# Mutating a minibinder against a GNAT family acetyltransferase

Target, a GNAT family acetyltransferase: MYTDKDLTIRPVTEEDLYALWTLTYKEEAPEWKQWDAPYYEHKTLSFDDYLKEKEKRIGQDDFWIIEVEGKVIGSVSYYWEHKPSQWLEMGIAIYDSGYWSGGYGTRALRLWITHLFNTLPLVRVGFTTWSGNQRMMKVGEKLGMTLEARLRKCRYYNGKYYDSIRMGLLREEWSRHVL

Starting binder: KTKLSDVKELKVKVVDAGDYYEVMVLYRLRSPDGDDDDTIHVVAAEFPNDGGDEWRRRALAWIAEVFQ

Computed backbone of the complex, before any changes:
């Protein structure tokens, strides 16, 4: 696991499942969903149905929790866009709105990028967001990521068209300078 | 502050974020029990990119102050 002061990222344990479910699949319209691909529908699950797939959640390499002072506040993840090319896409969600300011997203994604480059033979990391999520675009900028694509007007939400945004960071950019 | 004598496996990474450099110190702590604590601690700071090497001097000074 990785720790930056009060913030830790680590694999999911069984003890995390109720908090994770409460923050994600319990409610039909959780507040954080308006920032996390809101142009896709959000589904609910009962806790019992959530638990049926607990082995797909506990101890996984591709989905870790974010906790602050022992409180689960969010998650970091990845999925393979194309594994033979060592091309993945990162995900991050801060479920607790009390943590949307103060740099928690940047600190968490920094730890995640560090972990992924340390443990996988990646040549790059990246994420997809949308032009309505200014905080996520700022996070990418603070981490030295490059705006790689802006797909205009492909995201429809609340009566408006937004752009899809891709940002990326190369391994050589992550470790290019030496002190 | 963490004592340097408690530290093992120390690394430094630098990322060019355009307007500034992000400098990260990554380390593990020695376990008293010799257990499998593989927690990686990360301390980071940002130094303005003014086109010269002043950021490097400031970063080295900051690193020297991270530990006791």
């Amino acid at each position: 696991m990785y720790t930056d002061k009060d913030l830790t990222i680590r694999p999911v344990t069984e003890e995390d499942l109720y908090a994770l479910w409460t923050l994600t699949y319990k409610e039909e319209a959780p507040e954080w969903k308006q920032w996390d691909a809101p142009y896709y529908e959000h589904k609910t699950l009962s806790f019992d149905d959530y638990l049926k797939e607990k082995e797909k959640r506990i101890g996984q390499d591709d989905f870790w929790i974010i906790e602050v002072e022992g409180k689960v506040i969010g998650s970091v993840s990845y999925y393979w866009e194309h594994k033979p090319s060592q091309w993945l896409e990162m995900g991050i969600a801060i479920y607790d709105s009390g943590y949307w300011s103060g740099g928690y997203g940047t600190r968490a994604l920094r730890l995640w990028i560090t972990h992924l480059f340390n443990t996988l033979p990646l040549v790059r990391v990246g994420f997809t967001t949308w032009s309505g999520n200014q905080r996520m675009m700022k996070v990418g900028e603070k981490l030295g990521m490059t705006l790689e694509a802006r797909l205009r007007k492909c995201r429809y939400y609340n009566g408006k068209y937004y752009d899809s945004i891709r940002m990326g960071l190369l391994r050589e950019e992550w470790s290019r300078h030496v002190l | 502050k963490t004592k340097l004598s408690d530290v093992k496996e120390l690394k430094v990474k630098v990322v060019d974020a355009g307007d500034y450099y992000e400098v990260m110190v990554l380390y593990r702590l020695r376990s008293p029990d010799g257990d499998d604590d593989d927690t990686i601690h990360v301390v980071a700071a940002e130094f303005p990119n003014d086109g010269g090497d002043e950021w490097r001097r400031r970063a080295l000074a900051w690193i020297a102050e991270v530990f006791q």

All structures and outcomes here are computed predictions, and none comes from an experiment.

## Candidate 1: p.Lys13His

Lys13, in the binder's first strand, rests against target Trp174. With histidine there, predicted binding is unchanged, and the starting design remains the parent. His13 adds hydrogen bonding to Trp174, including its backbone, while binder Ala44 loses contact with target Arg110. The new bonding brings no evident net benefit here.

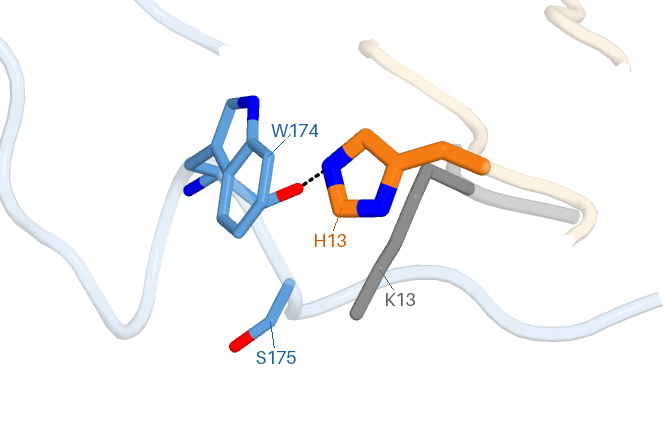
p.Lys13His beside target Trp174 and Ser175, with the old side chain gray, the new one orange and target residues blue. Each close-up shows one of several predicted models, with close polar atoms joined by dashes; only those that persist from model to model count as bonds in the text.

## Candidate 2: p.Ala44Asp

Binder Ala44, in the third strand, touches target Arg110. The mutation is predicted to be harmless but no help, so it is dropped. Asp44 forms no salt bridge with the arginine and sits near target Asp4, whose like charge may offset any attraction.

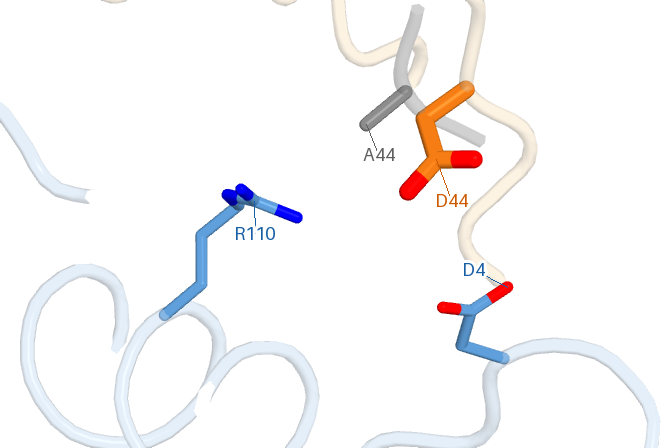
p.Ala44Asp with target Asp4 and Arg110.

## Candidate 3: p.Ala17Tyr

Ala17, in a binder loop, only grazes target Glu141, Lys142 and Gly144. The modelled interaction gets weaker, and the parent stays. This candidate cannot be placed reliably on the target, so crowding by the large ring is only a guess.

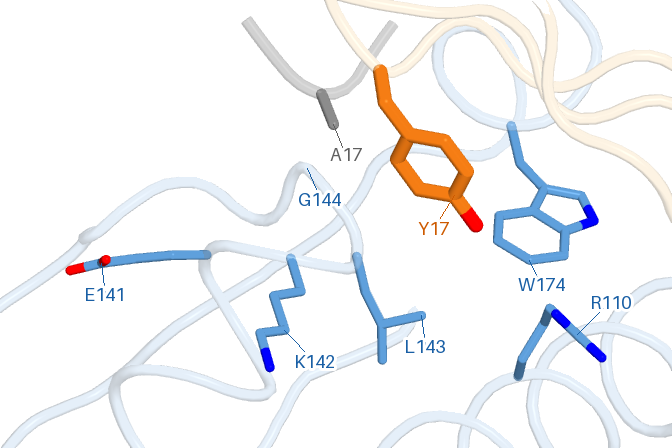
p.Ala17Tyr near target Glu141, Lys142 and Gly144.

## Candidate 4: p.Val12Thr + p.Val15Thr + p.Tyr20Ile

In the binder's first strand, Val12 touches target Leu179 and Val15 touches target Trp174. Second-strand Tyr20 lies against target Lys142 and hydrogen bonds to its backbone. Predicted binding is unchanged, and none of these is kept.

Thr12 still meets Leu179, Thr15 shifts to target Leu143, and Ile20 makes no lasting contact. Binder Ala44 also leaves target Arg110. Either the lost contacts matter little or the changes offset one another.

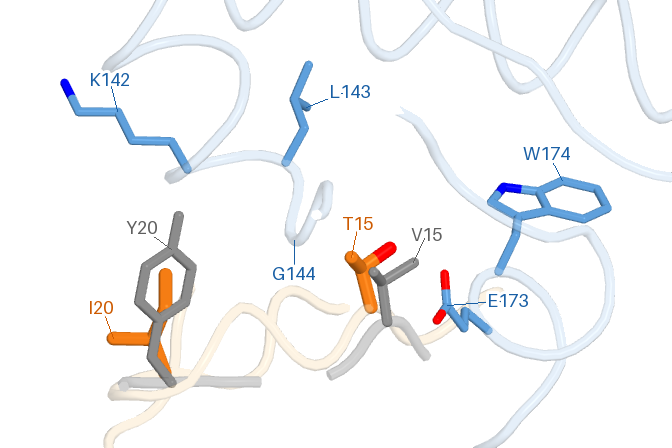
p.Val15Thr and p.Tyr20Ile near target Lys142, Leu143 and Trp174.

## Candidate 5: p.Thr39Val + p.Val42Phe + p.Arg56Leu

In the binder's third strand, Thr39 touches target Met1, while Val42 pairs backbone to backbone with target Thr3 and contacts target Leu111. Arg56, in the binder's helix, hydrogen bonds to the backbone of target Val178.

This candidate is expected to be a weaker binder and is set aside. Its position on the target is uncertain. A bulky Phe42 might disturb the strand pairing, and leucine's side chain cannot hydrogen bond, but no single mutation can be blamed.

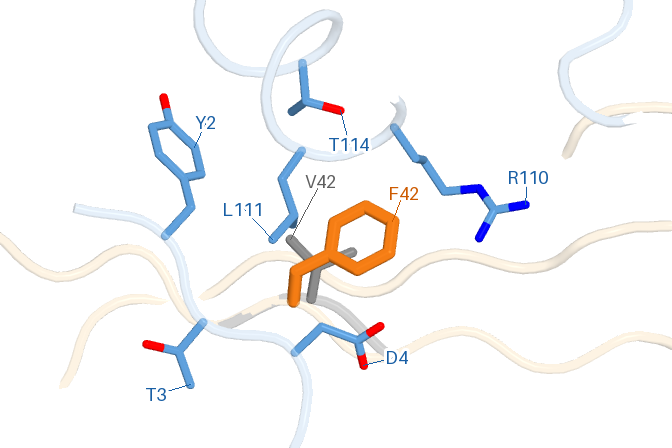
p.Val42Phe near target Thr3 and Leu111.

## Candidate 6: p.Glu22Phe

Binder Glu22, in the second strand, lies along target Arg110 and forms a salt bridge with it. The modelled interaction gets much stronger, making this the new parent.

Phe22 contacts target Arg110, Leu143 and Trp174. Binder Glu46 takes over the salt bridge, while binder Met24 and Ala44 lose touch with Arg110. The likely advantage is that the ring covers a hydrophobic patch while the arginine still has an acidic partner.

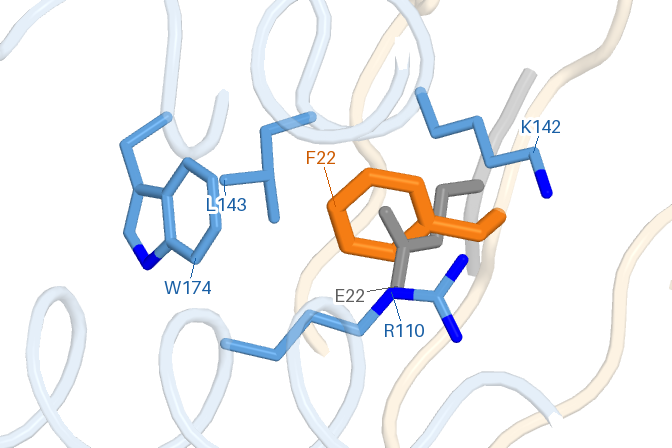
p.Glu22Phe among target Arg110, Leu143 and Trp174.

## Candidate 7: p.Phe22Leu

The parent's Phe22 spans target Arg110, Leu143 and Trp174. Leucine is predicted to be harmful, so phenylalanine stays. Leu22 reaches only Arg110, and the salt bridge from binder Glu46 disappears. The smaller side chain probably leaves the hydrophobic patch underfilled.

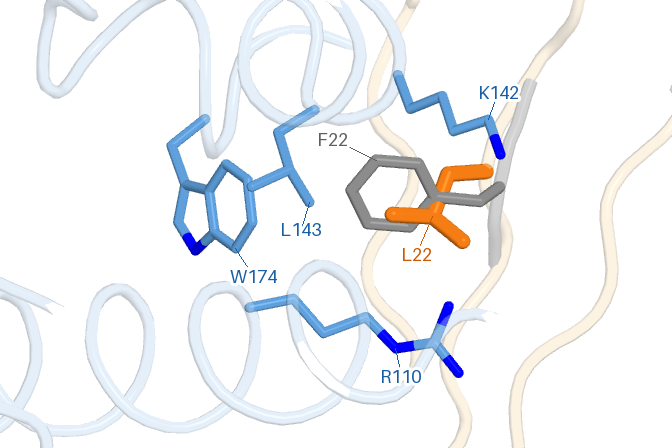
p.Phe22Leu with target Arg110, Leu143 and Trp174.

## Candidate 8: p.Thr39Arg

Binder Thr39 sits against Met1 in the target's N-terminal strand. Predicted binding is reduced, and the mutation is rejected. Arg39 keeps that contact and also touches and hydrogen bonds to target Thr3, so the contacts do not explain the loss. Threonine's preference for strands may matter.

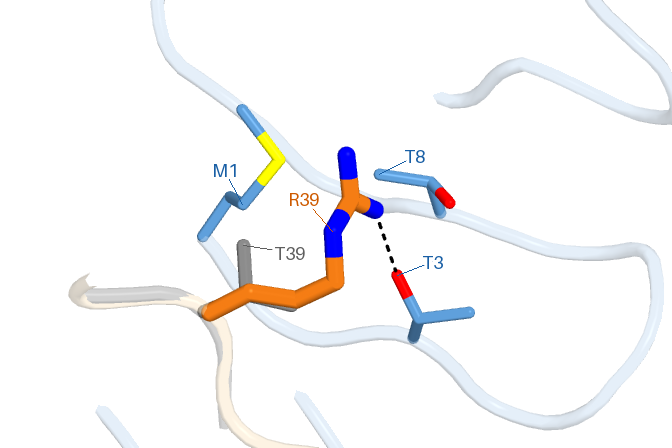
p.Thr39Arg beside target Met1 and Thr3.

## Candidate 9: p.Val12His + p.Phe22Ser + p.Leu26Thr

In this parent, binder Val12 only brushes target His177 and Leu179, and Phe22 covers target Arg110, Leu143 and Trp174. Binder Leu26, in the second strand, skims target Thr114. Together the mutations are predicted to be harmful and are not kept.

His12 settles against Leu179, Ser22 hardly reaches Arg110, and Thr26 has no stable partner. Binder Met24 and Ala44 return to Arg110. Losing the ring is a plausible cause, consistent with candidate 7, though it is not isolated here.

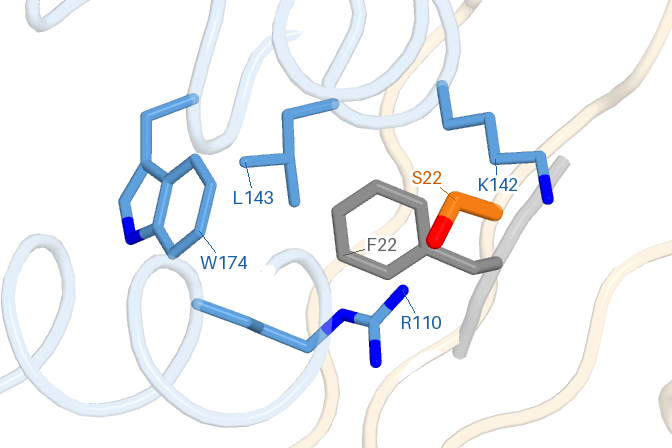
p.Phe22Ser facing target Arg110, Leu143 and Trp174.

## Candidate 10: p.Leu60His

Leu60, in the binder's helix, leans on target Leu179. With histidine, the modelled interaction gets weaker, so the parent stands. His60 still touches Leu179, and binder Ala59 gains contact with it. A polar ring is probably a poorer match for that hydrophobic side chain.

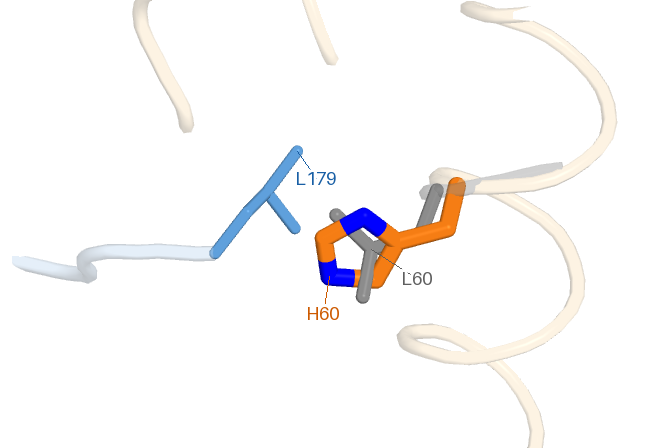
p.Leu60His against target Leu179.

## Candidate 11: p.Glu46Ile

Binder Glu46, in the third strand, supplies the salt bridge to target Arg110. Predicted binding is sharply reduced, and glutamate is retained. No dependable binding arrangement emerges, but isoleucine cannot pair with a charge, which suggests the bridge is important.

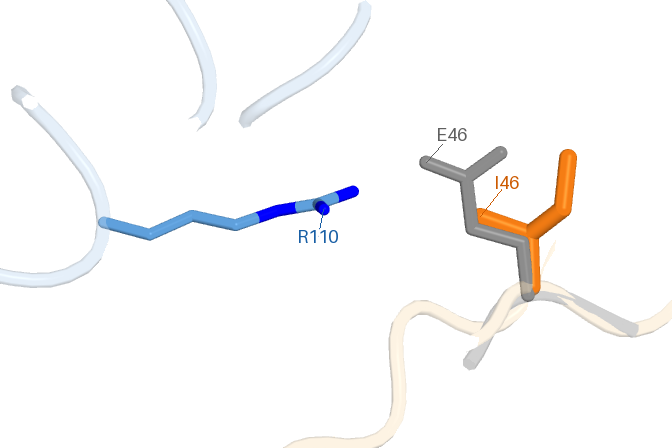
p.Glu46Ile near target Arg110, with the variant overlaid on the parent's pose.

## Candidate 12: p.Val15Trp + p.Asp16Glu + p.Phe22Leu

Binder Val15 touches target Trp174, its strand neighbor Asp16 just grazes target Gly144, and Phe22 contacts target Arg110, Leu143 and Trp174. The combination is expected to be a stronger binder and becomes the parent.

Trp15 reaches target Arg110, Ile113, Leu143, Leu169 and Trp174, and hydrogen bonds to the Leu143 backbone. The longer Glu16 forms a salt bridge with target Arg176 and both touches and hydrogen bonds to target His177. Leu22 contacts only Arg110. Elsewhere, binder Ala17 meets target Leu143, binder Trp55 meets His177, and binder Met24 moves from Trp174 to target Thr114.

Since p.Phe22Leu alone is predicted to be harmful, the gain probably comes from Trp15, Glu16 or both. Trp15 appears to take over the patch that Phe22 covered.

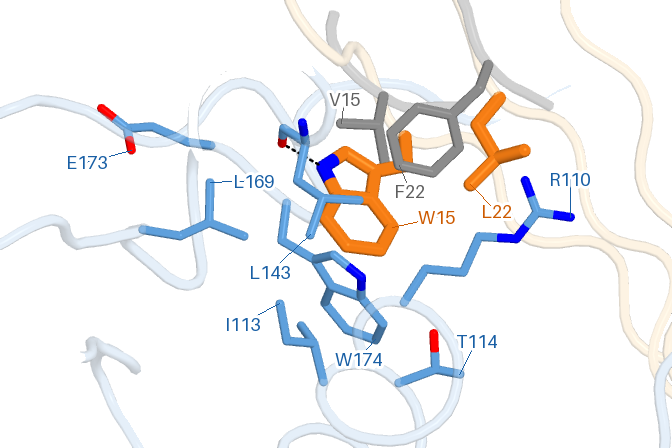
p.Val15Trp and p.Phe22Leu among target Arg110, Ile113, Leu143, Leu169 and Trp174.

## Candidate 13: p.Trp15Ile + p.Ala17Pro + p.Arg56Ile

Binder Trp15 fills the patch around target Leu143 and Trp174, Ala17 touches Leu143, and Arg56 bonds to the backbone of target Val178. The modelled interaction gets far weaker, and all of these are discarded.

Ile15 keeps only Trp174, Pro17 still meets Leu143, and Ile56 touches target Leu179 without the hydrogen bond. Binder Glu16 loses its salt bridge and its packing against target His177, and binder Tyr20 no longer lies against target Lys142. Binder Met24 regains target Arg110 and Trp174. Having no aromatic ring at either 15 or 22 may be costly, but proline could also distort the loop.

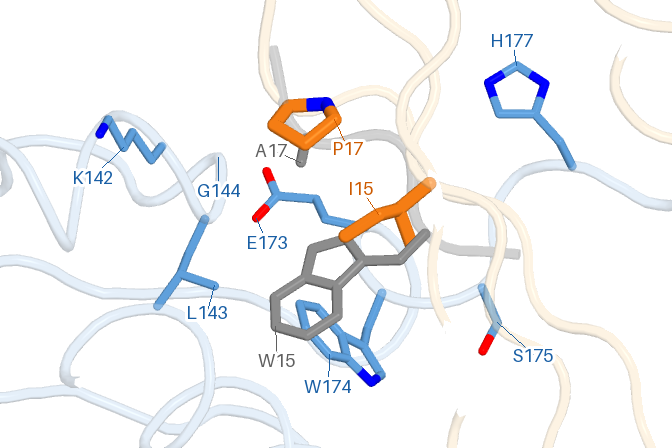
p.Trp15Ile and p.Ala17Pro near target Leu143, Trp174 and His177.

## Candidate 14: p.Met24Phe

Binder Met24, in the second strand, contacts target Thr114. This mutation is predicted to be harmful, so methionine stays. Phe24 keeps Thr114 and adds target Arg110, which does not explain the decline. A rigid ring may fit less comfortably than flexible methionine.

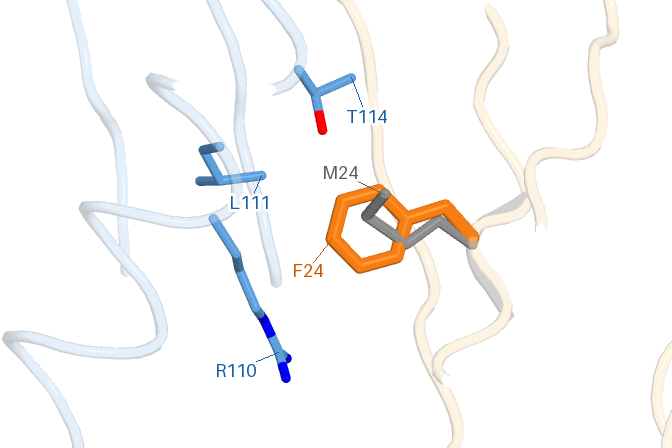
p.Met24Phe beside target Arg110 and Thr114.

## Candidate 15: p.Lys13His

Binder Lys13 still rests on target Trp174, as it does going into candidate 1. This time predicted binding is improved, and the mutation is carried forward. His13 again hydrogen bonds to Trp174, including its backbone, and now also touches target Ser175, with no contacts lost elsewhere. The intervening mutations may position this strand better, so a neutral mutation can be worth retesting in a new parent.

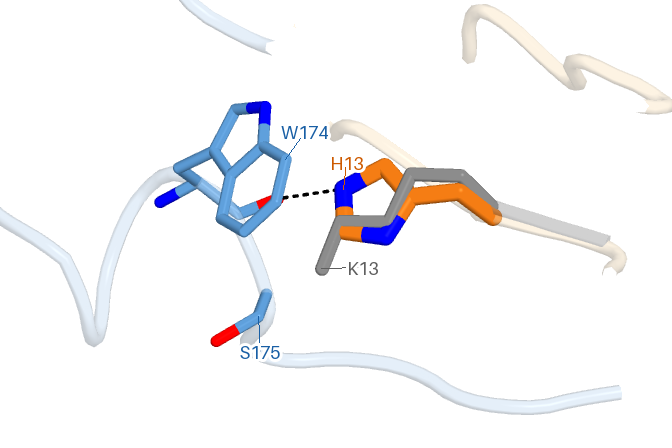
p.Lys13His with target Trp174 and Ser175.

## Candidate 16: p.Ala17Arg

The binder's loop residue Ala17 sits against target Leu143. This candidate is expected to be a much weaker binder and is dropped.

Arg17 keeps Leu143 and bonds to the backbone of target Lys142, but brings positive charge close to target Arg110. Binder Tyr20 loses its hold on Lys142, and the binder's Glu46 salt bridge breaks. Repulsion and bulk probably both contribute, and bulk would also fit the tyrosine result.

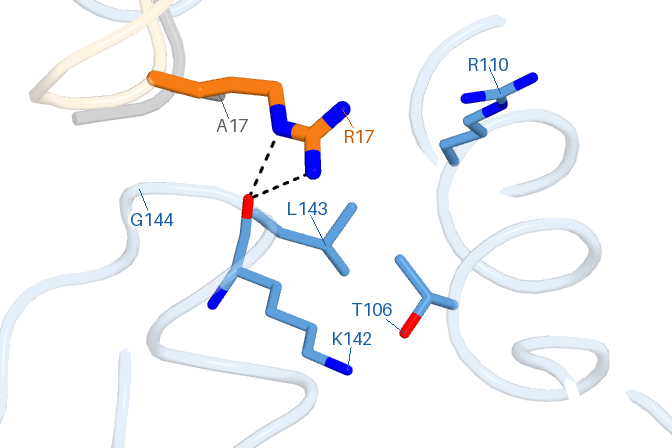
p.Ala17Arg near target Arg110, Lys142 and Leu143.

## What the predictions favor

The best design is candidate 15, which differs from the start by p.Lys13His + p.Val15Trp + p.Asp16Glu + p.Glu22Leu. It has a confidently modelled interface and is predicted to bind far more strongly than the starting design.

Final binder: KTKLSDVKELKVHVWEAGDYYLVMVLYRLRSPDGDDDDTIHVVAAEFPNDGGDEWRRRALAWIAEVFQ

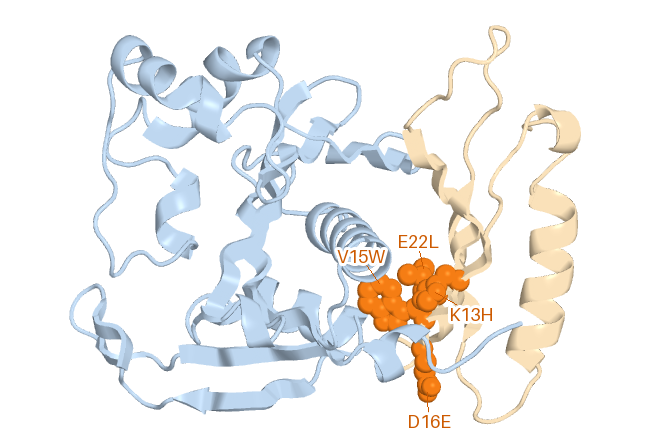
The final complex, with the target pale blue, the binder pale orange and side chains that differ from the start as orange spheres.

The predictions favor an aromatic ring on the target's Leu143 and Trp174 patch, supplied by binder Phe22 or by Trp15 alongside Leu22. They favor an acidic partner for target Arg110, here binder Glu46. Along the target's C-terminal stretch, binder His13 bonds to Trp174, and binder Glu16 pairs with Arg176, although Glu16 is never tested alone.

Target Leu179 sits among binder Val14, Trp55, Ala59 and Leu60, with leucine preferred over histidine at 60. Binder Arg56 bonds to target Val178, and binder Ile40 and Val42 pair with the target's N-terminal strand through their backbones. These are features of the best model whose individual value is not isolated.

The predictions argue against bulky or positive residues at binder position 17, phenylalanine at 24, arginine at 39, removing the acid at 46, and leaving the Leu143 and Trp174 patch without a ring.